# Interface changes in a minibinder against a DUF3168 protein

The target is a DUF3168 domain-containing protein from Weeksellaceae.

Target sequence: MYDIFDATEMLYKALDIPEVTNAISGELCNGGRPLNSQKEDIVVNTITITTSFKPQLATSNINIHVKDIEVGNPNTKRLKEISRIVRKVFESNQFLGKSVYISDLGILQEQEQKEHYINLRIQWRIYDTKEN

Starting binder sequence: SNDDDGEKIKLTEDEVEKINDKFTKAEEKFEKKFGFGKDKSKKAKKAFKLLNRLTELLFKIYEAVLDGKEASIKDVEEFYKVLKKVEKLVQ

Folding the sequences together gives this model.
């Protein structure tokens, strides 16, 4: 059985490809971001994972952070471009050899950072490839 | 809202596990026939979209069970309807 940290690491590795990492000015982050980042970063985490049966059912987030064009004005062009690149990983049927369901939870403002981020919610099944 | 007018059913975690197992078998047949990310045919793309729909329905069903609530019979019926379509495509 995997935990939330295993699930997040799997998601991180699936996104750690040139198509994603070359598309952003910053970093793909496992759970945390550099303090006061001025760059476009992608942060992944996992909210829940089942522990009672296999394949496990996991719900994860992918947050895409982009600086505002000007105070309060999101860079919707960059948010759109990066989110579509990320979605293509899952829609091109290459995500961990698995099916997935993705929903957009919206664009959220981080006023102190002068940025917005888009939250992609990922629901996916985890096959046990790890020996226990 | 319209989502609440359907009949409900109480499922155990064992029953959700059985549904999950059937999905797993169909997904294994998909991988054997088309390969994940390998076959770009219309048939493979259709089957993959249906697998993603099964994922959505499975999570709706399981979330109801997790909360101690009843699942929508419509969601369960739609799951099996979509599963049958996938099984036909992967045979």
């Amino acid at each position: 059985m995997y935990d939330i940290f295993d699930a997040t690491e799997m998601l991180y590795k699936a996104l750690d490809i040139p198509e994603v990492t070359n598309a952003i000015s910053g970093e793909l982050c496992n759970g945390g971001r550099p303090l006061n980042s001025q760059k476009e970063d992608i942060v992944v985490n996992t909210i829940t994972i089942t522990t009672s049966f296999k394949p496990q059912l996991a719900t994860s987030n992918i947050n895409i952070h982009v600086k505002d064009i000007e105070v309060g004005n999101p860079n919707t062009k960059r948010l759109k471009e990066i989110s579509r690149i990320v979605r293509k990983v899952f829609e091109s049927n290459q995500f961990l050899g698995k099916s997935v369901y993705i929903s957009d939870l919206g664009i959220l403002q981080e006023q102190e950072q002068k940025e917005h981020y888009i939250n992609l919610r990922i629901q996916w099944r985890i096959y046990d490839t790890k020996e226990n | 809202s319209n989502d609440d007018d359907g009949e409900k059913i109480k499922l155990t975690e064992d029953e959700v596990e059985k549904i999950n197992d059937k999905f797993t078998k169909a997904e294994e047949k998909f991988e054997k026939k088309f390969g994940f990310g390998k076959d770009k045919s219309k048939k493979a793309k259709k089957a993959f979209k249906l697998l993603n729909r099964l994922t959505e329905l499975l999570f709706k069903i399981y979330e109801a069970v997790l909360d101690g609530k009843e699942a929508s019979i419509k969601d369960v019926e739609e799951f099996y309807k979509v599963l049958k379509k996938v099984e036909k495509l992967v045979q």

All structures and effects on binding are computed rather than measured, and may be mistaken.

## Contacts with the target's strands

The first mutant has glycine in place of Thr55, a residue of the binder's second helix that hydrogen-bonds to target Ser99 and rests against Val100 and Tyr101. The change is predicted to be severely damaging, and the starting design is retained. The mutant cannot be placed reliably on the target. Glycine has no side chain to make these contacts, and its flexibility may also weaken the helix.

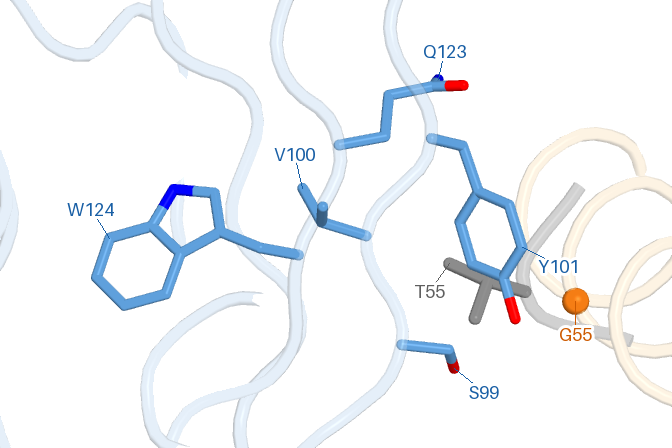
Glycine (orange) in place of binder Thr55 (gray), with target residues including Ser99, Val100 and Tyr101 in blue. Here and below, any dashes link polar atoms that lie close in one sampled model; the text follows the consensus of the predictions, so the two can differ.

On the binder's first helix, the next mutant has aspartate in place of Phe23, which lies against target Arg125. Computed binding goes down. Asp23 stays in contact with Arg125 and forms a salt bridge with it, but binder Glu27 loses its hydrogen bond to the target Ser99 backbone. The new ion pair may not repay the cost of partly burying a charge close to the already acidic Glu27.

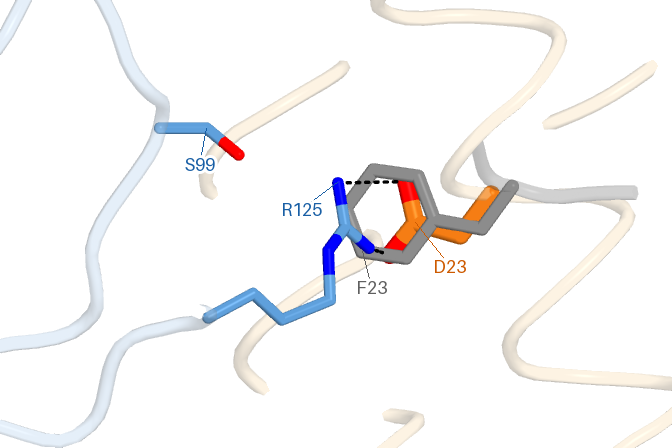
Aspartate in place of binder Phe23, with target Ser99 and Arg125.

Asparagine in place of Phe59 alters a second-helix residue that covers the target's Leu57, Ala58, Gln123 and Trp124. Predicted affinity is far lower than for the starting design, and no dependable model of the complex emerges. A small polar amide is probably a poor substitute for a broad hydrophobic ring lying across these strands.

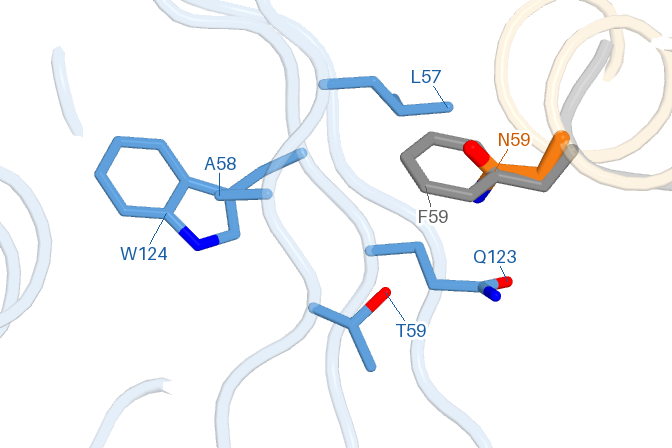
Asparagine in place of binder Phe59, with target Leu57, Ala58, Gln123 and Trp124.

## The ends of the second helix

Two changes come together in this mutant: tyrosine in place of Phe48 and alanine in place of Tyr62. Binder Phe48 touches target Glu91, Asn93, Lys98 and Ser99, while binder Tyr62 touches target Thr50, Phe53 and Leu57. The pair is predicted to be advantageous, and both changes are carried forward.

Tyr48 hydrogen-bonds to the backbone of target Phe90 and stays against Glu91, Asn93 and Ser99. Ala62 only grazes target Phe53 and Leu57, and binder Thr24 loses contact with target Pro55. The added hydroxyl at position 48 offers a plausible explanation, but neither change is tested alone, so the gain belongs to the pair.

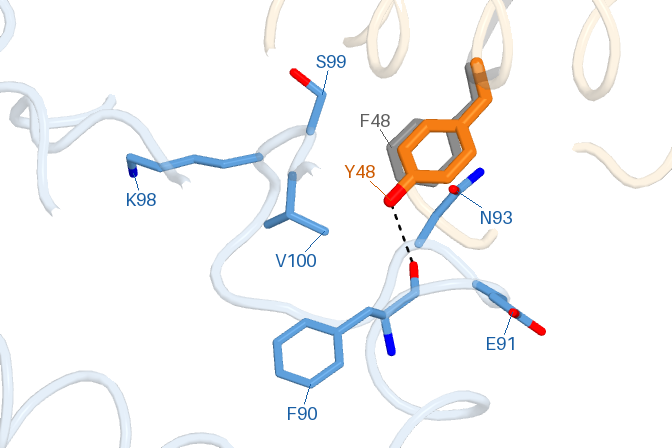
Tyrosine in place of binder Phe48, with target Phe90, Glu91, Asn93 and Ser99.

## Around target Arg125 and Tyr101

Serine in place of Glu27 changes a first-helix residue that forms a salt bridge with target Arg125 and hydrogen-bonds to Tyr127 and to the side chain and backbone of Ser99. Relative to the best design so far, computed binding goes down sharply. The bound arrangement is too uncertain to describe. Serine is short and uncharged, so it presumably cannot link these target groups as the carboxylate does.

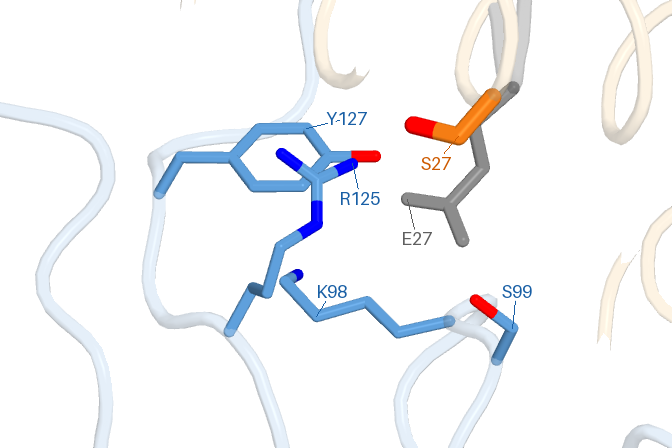
Serine in place of binder Glu27, overlaid on the earlier design's pose, with target Ser99, Arg125 and Tyr127.

Another mutant has methionine in place of Phe59, the ring over target Leu57, Ala58, Gln123 and Trp124. This is computed to be strongly unfavorable, and the binder's position on the target is left unresolved. Since methionine is itself hydrophobic, the site seems to need the flat, rigid shape of the ring as well as its nonpolar character.

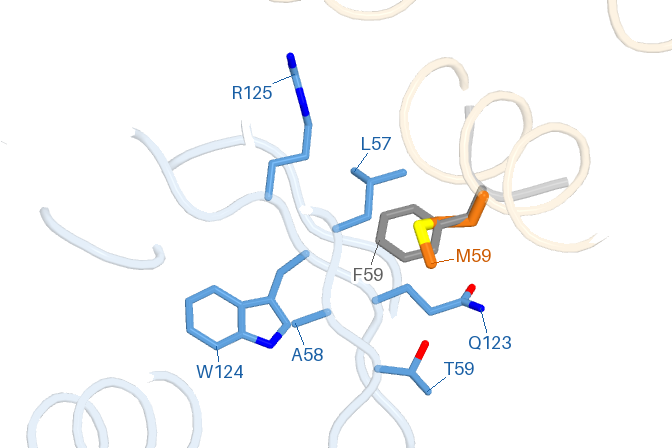
Methionine in place of binder Phe59, with target Leu57, Ala58, Gln123 and Trp124.

Leucine in place of Phe23 again alters the side chain lying against target Arg125. Predicted affinity is higher, and this mutant becomes the best design so far, with Leu23, Tyr48 and Ala62. Leucine touches the same arginine, so the contacts alone do not explain the gain. A smaller aliphatic group may fit more comfortably beside Arg125 than the ring, without the charge that aspartate brings.

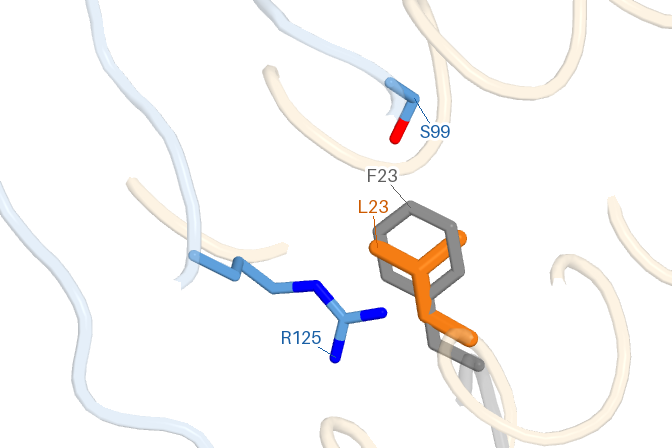
Leucine in place of binder Phe23, with target Ser99 and Arg125.

On the second helix, glutamine in place of Glu56 neutralizes a residue that leans on target Tyr101 and hydrogen-bonds to it. The change is predicted to be tolerated but brings no clear benefit, so Glu56 stays. Gln56 makes the same contacts, which suggests that Tyr101 accepts either a neutral or a charged partner.

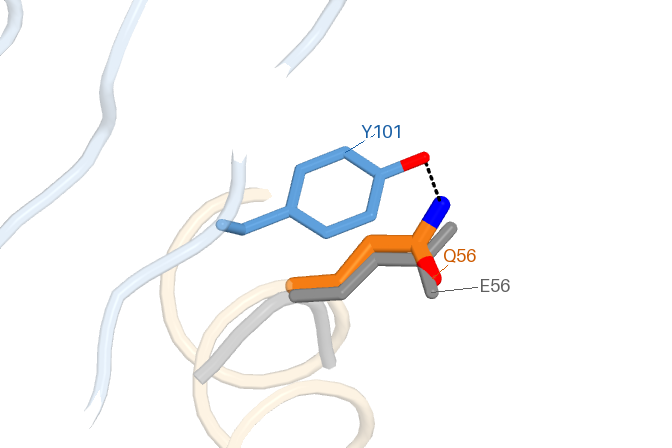
Glutamine in place of binder Glu56, with target Tyr101.

Threonine in place of Phe59 puts a short, branched side chain where the ring meets target Leu57, Ala58, Gln123 and Trp124. Computed binding goes down steeply. Thr59 reaches only Gln123, and a new contact between binder Asn20 and target Phe53 does not compensate. Together with the asparagine and methionine mutants, this points to a need for a broad aromatic surface at position 59.

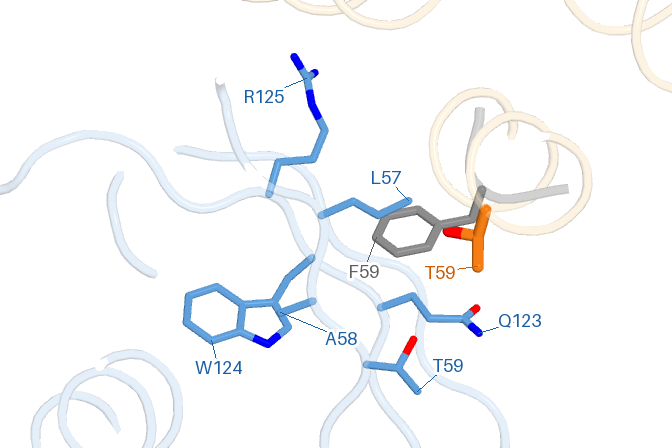
Threonine in place of binder Phe59, with target Leu57, Ala58, Gln123 and Trp124.

## The target's Phe53 loop and the polar contacts

The next mutant has glutamine in place of Glu17, a first-helix residue that rests on target Phe53 and hydrogen-bonds to the Lys54 backbone. The change is computed to be favorable, and Gln17 joins the best design so far. It keeps both interactions, while binder Asn20 now also presses against target Pro55. An amide can donate as well as accept hydrogen bonds and is easier to strip of water than a carboxylate, which may suit this loop.

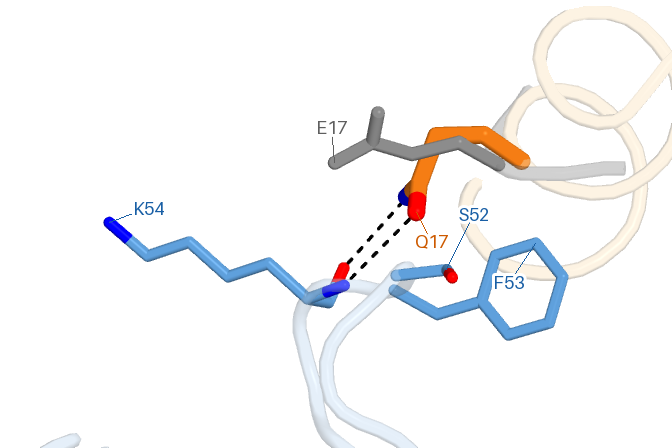
Glutamine in place of binder Glu17, with target Ser52, Phe53 and Lys54.

Glutamine in place of Glu56 is then examined in the Gln17 background, where the glutamate still touches and hydrogen-bonds to target Tyr101. Predicted affinity is essentially unchanged, and Glu56 is kept. Gln56 preserves those interactions, although binder Tyr48 loses contact with target Glu91. The charge at position 56 again appears to matter little.

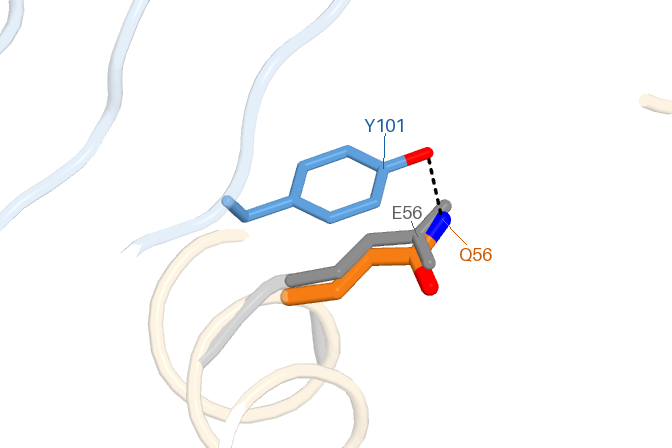
Glutamine in place of binder Glu56, beside target Tyr101.

A double mutant combines glutamine in place of Asn20 with serine in place of Glu27. Binder Asn20 sits against target Pro55 and hydrogen-bonds to Arg125 and to the backbones of Lys54 and Pro55; binder Glu27 engages target Ser99, Arg125 and Tyr127. The combination is predicted to be highly damaging, and it yields no trustworthy bound structure. Ser27 alone has a similar effect in an earlier background, so little can be inferred about Gln20.

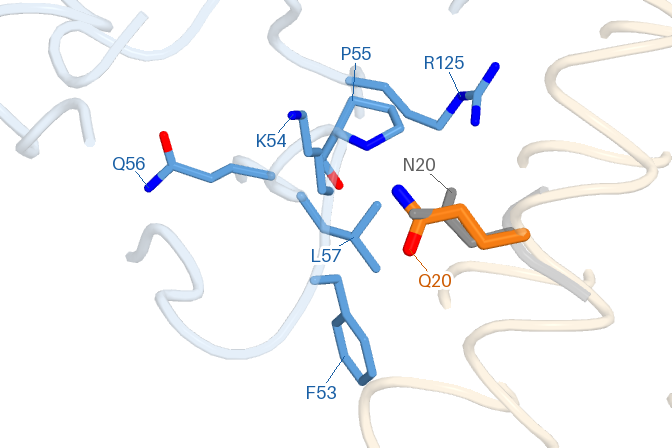
Glutamine in place of binder Asn20, overlaid on the earlier design's pose, with target Lys54, Pro55 and Arg125.

Methionine in place of Gln17 is paired with histidine in place of Phe30, farther along the first helix. Gln17 contacts target Phe53 and the Lys54 backbone, whereas Phe30 only brushes target Asn93. Predicted affinity is much lower than for the best design so far.

Met17 still lies on Phe53, but neither it nor binder Asn20 hydrogen-bonds to the Lys54 backbone, and His30 has no lasting contact with the target. Elsewhere, binder Glu31 gains a salt bridge with target Lys98, and binder Tyr48 bonds to that lysine's backbone. The lost bonds to Lys54 may account for the drop, though His30 could also contribute, perhaps by disturbing the binder's own packing.

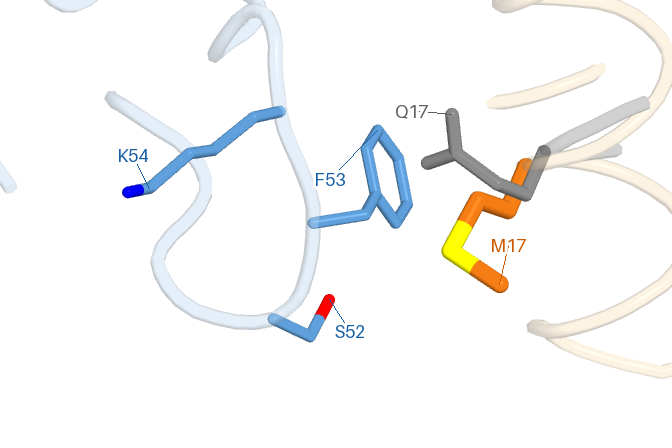
Methionine in place of binder Gln17, with target Ser52, Phe53 and Lys54.

## Near the target's Asn93 loop

The next mutant has serine in place of Asn20 and tryptophan in place of Tyr48. Asn20 links target Lys54, Pro55 and Arg125, while Tyr48 bonds to the target Phe90 backbone and touches Glu91 and Asn93. Computed binding goes down, and neither change is kept.

Ser20 holds on to Arg125 alone. Trp48 lies against target Asn93, Lys98 and Ser99, without the bond to Phe90. The backbone of binder Gly37 gains a hydrogen bond to target Asn93, but binder Phe36, Thr55 and Leu58 lose contact with target Lys98, Tyr101 and Leu57, respectively. Serine may be too short to reach Lys54 and Pro55, and the bulky indole may shift the interface; the two effects cannot be separated.

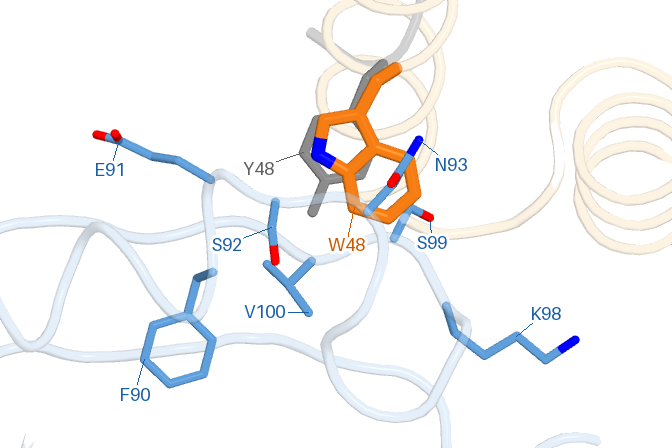
Tryptophan in place of binder Tyr48, with target Phe90, Asn93, Lys98 and Ser99.

In the loop between the binder's helices, tryptophan in place of Phe36 enlarges a ring that meets target Asn93, Gly97 and Lys98. The change is computed to be neutral, so Phe36 remains. Trp36 touches target Gln94, Gly97 and Lys98 and hydrogen-bonds to the Gly97 backbone. At this edge of the interface, the new bond may simply replace one with water.

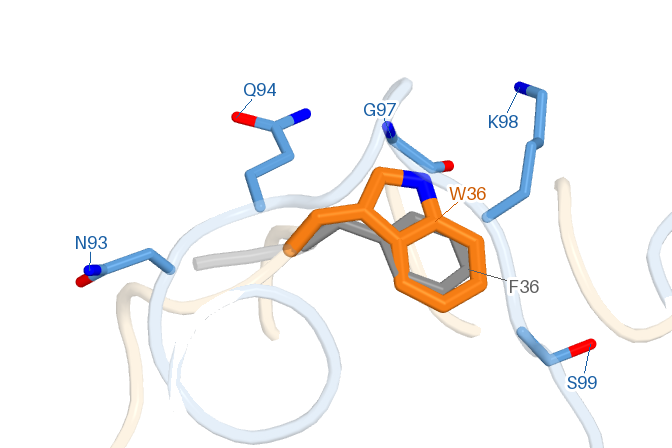
Tryptophan in place of binder Phe36, with target Asn93, Gln94, Gly97 and Lys98.

## Along the first helix

Aspartate in place of Glu27 shortens the acidic side chain that engages target Ser99, Arg125 and Tyr127. It is predicted to be tolerated, with no clear gain, and Glu27 is retained. Asp27 keeps the salt bridge and the side-chain hydrogen bonds but misses the Ser99 backbone, and binder Phe36 loses contact with target Asn93. The contrast with serine suggests that the carboxylate matters more than its exact reach.

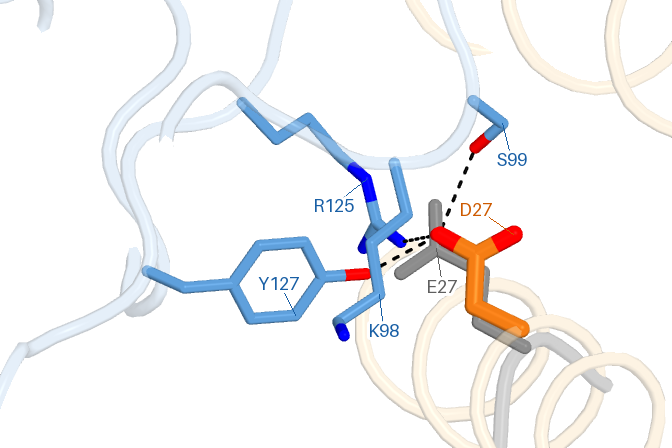
Aspartate in place of binder Glu27, with target Ser99, Arg125 and Tyr127.

Aspartate in place of Gln17 comes with threonine in place of Asn20. Both original residues bond to the target Lys54 backbone; Gln17 also touches target Phe53, and Asn20 engages target Pro55 and Arg125. For this pair, predicted affinity is lower.

Asp17 keeps the backbone bond and touches Phe53 and Lys54, whereas Thr20 rests on Pro55 with no hydrogen bonds to the target. Binder Thr24 switches its hydrogen bond from target Arg125 to Tyr127, binder Glu27 loses its own bond to Tyr127, and binder Phe36 leaves target Asn93. Disruption of the network around Asn20 is a likely cause, but the return of a negative charge at position 17 may also count.

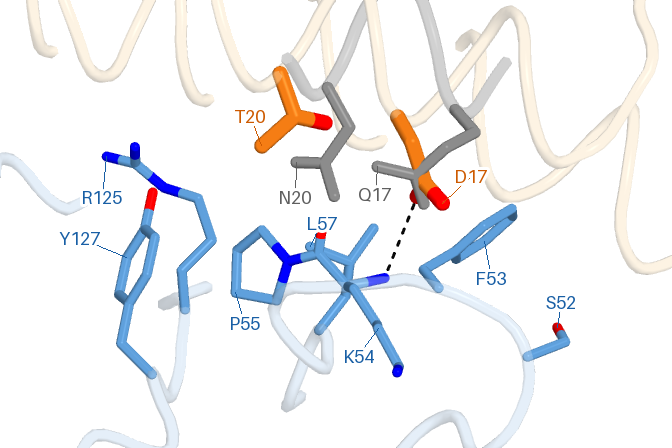
Threonine in place of binder Asn20 and aspartate in place of binder Gln17, with target Phe53, Lys54, Pro55, Arg125 and Tyr127.

Valine in place of Leu23 trims the side chain next to target Arg125. Computed binding stays about level, and Leu23 is kept. Val23 still touches the arginine, which binder Leu58 now also reaches, while binder Thr55 loses contact with target Tyr101. Either aliphatic residue seems to fill this space adequately.

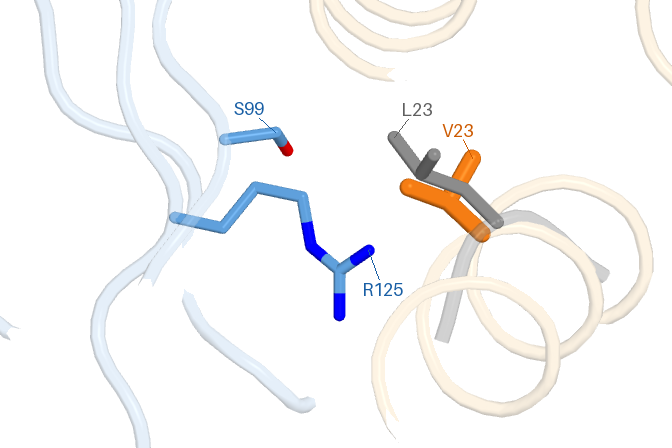
Valine in place of binder Leu23, with target Ser99 and Arg125.

## The interface as a whole

The best design overall has glutamine in place of Glu17, leucine in place of Phe23, tyrosine in place of Phe48 and alanine in place of Tyr62. Its predicted affinity is far higher than that of the starting design, and its interface is modelled with confidence.

Final binder sequence: SNDDDGEKIKLTEDEVQKINDKLTKAEEKFEKKFGFGKDKSKKAKKAYKLLNRLTELLFKIAEAVLDGKEASIKDVEEFYKVLKKVEKLVQ

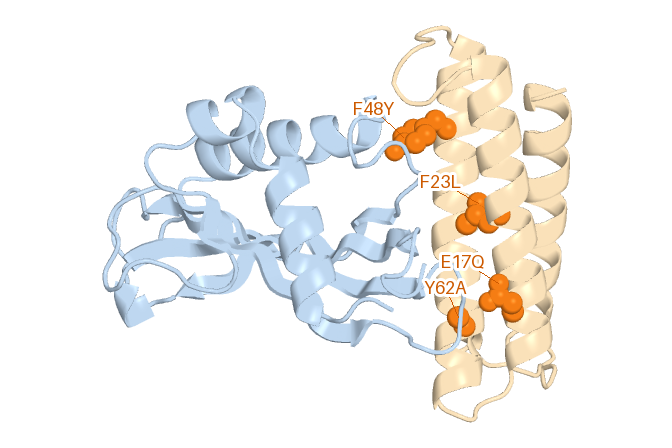
The final complex, with the target in pale blue, the binder in pale orange and the side chains that differ from the start as orange spheres.

The predictions favor a binder anchored by an aromatic ring at position 59 over target Leu57, Ala58, Gln123 and Trp124, a carboxylate at 27 joining target Ser99, Arg125 and Tyr127, and threonine at 55 beside target Ser99 to Tyr101. Around these, they favor a modest aliphatic residue at 23 against target Arg125 and glutamine at 17 against the target's Phe53 loop. Binder Asn20 and Tyr48, which both hydrogen-bond to the target backbone, also appear useful, although the evidence for them, as for Ala62, comes only from double mutants. Binder position 56 accepts glutamate or glutamine, and 36 accepts phenylalanine or tryptophan.

The predictions disfavor glycine at binder position 55, serine at 27, and asparagine, methionine or threonine at 59. They also disfavor aspartate at 23 despite its salt bridge: target Arg125 appears best served by an acid at binder position 27 and a nonpolar neighbor at 23.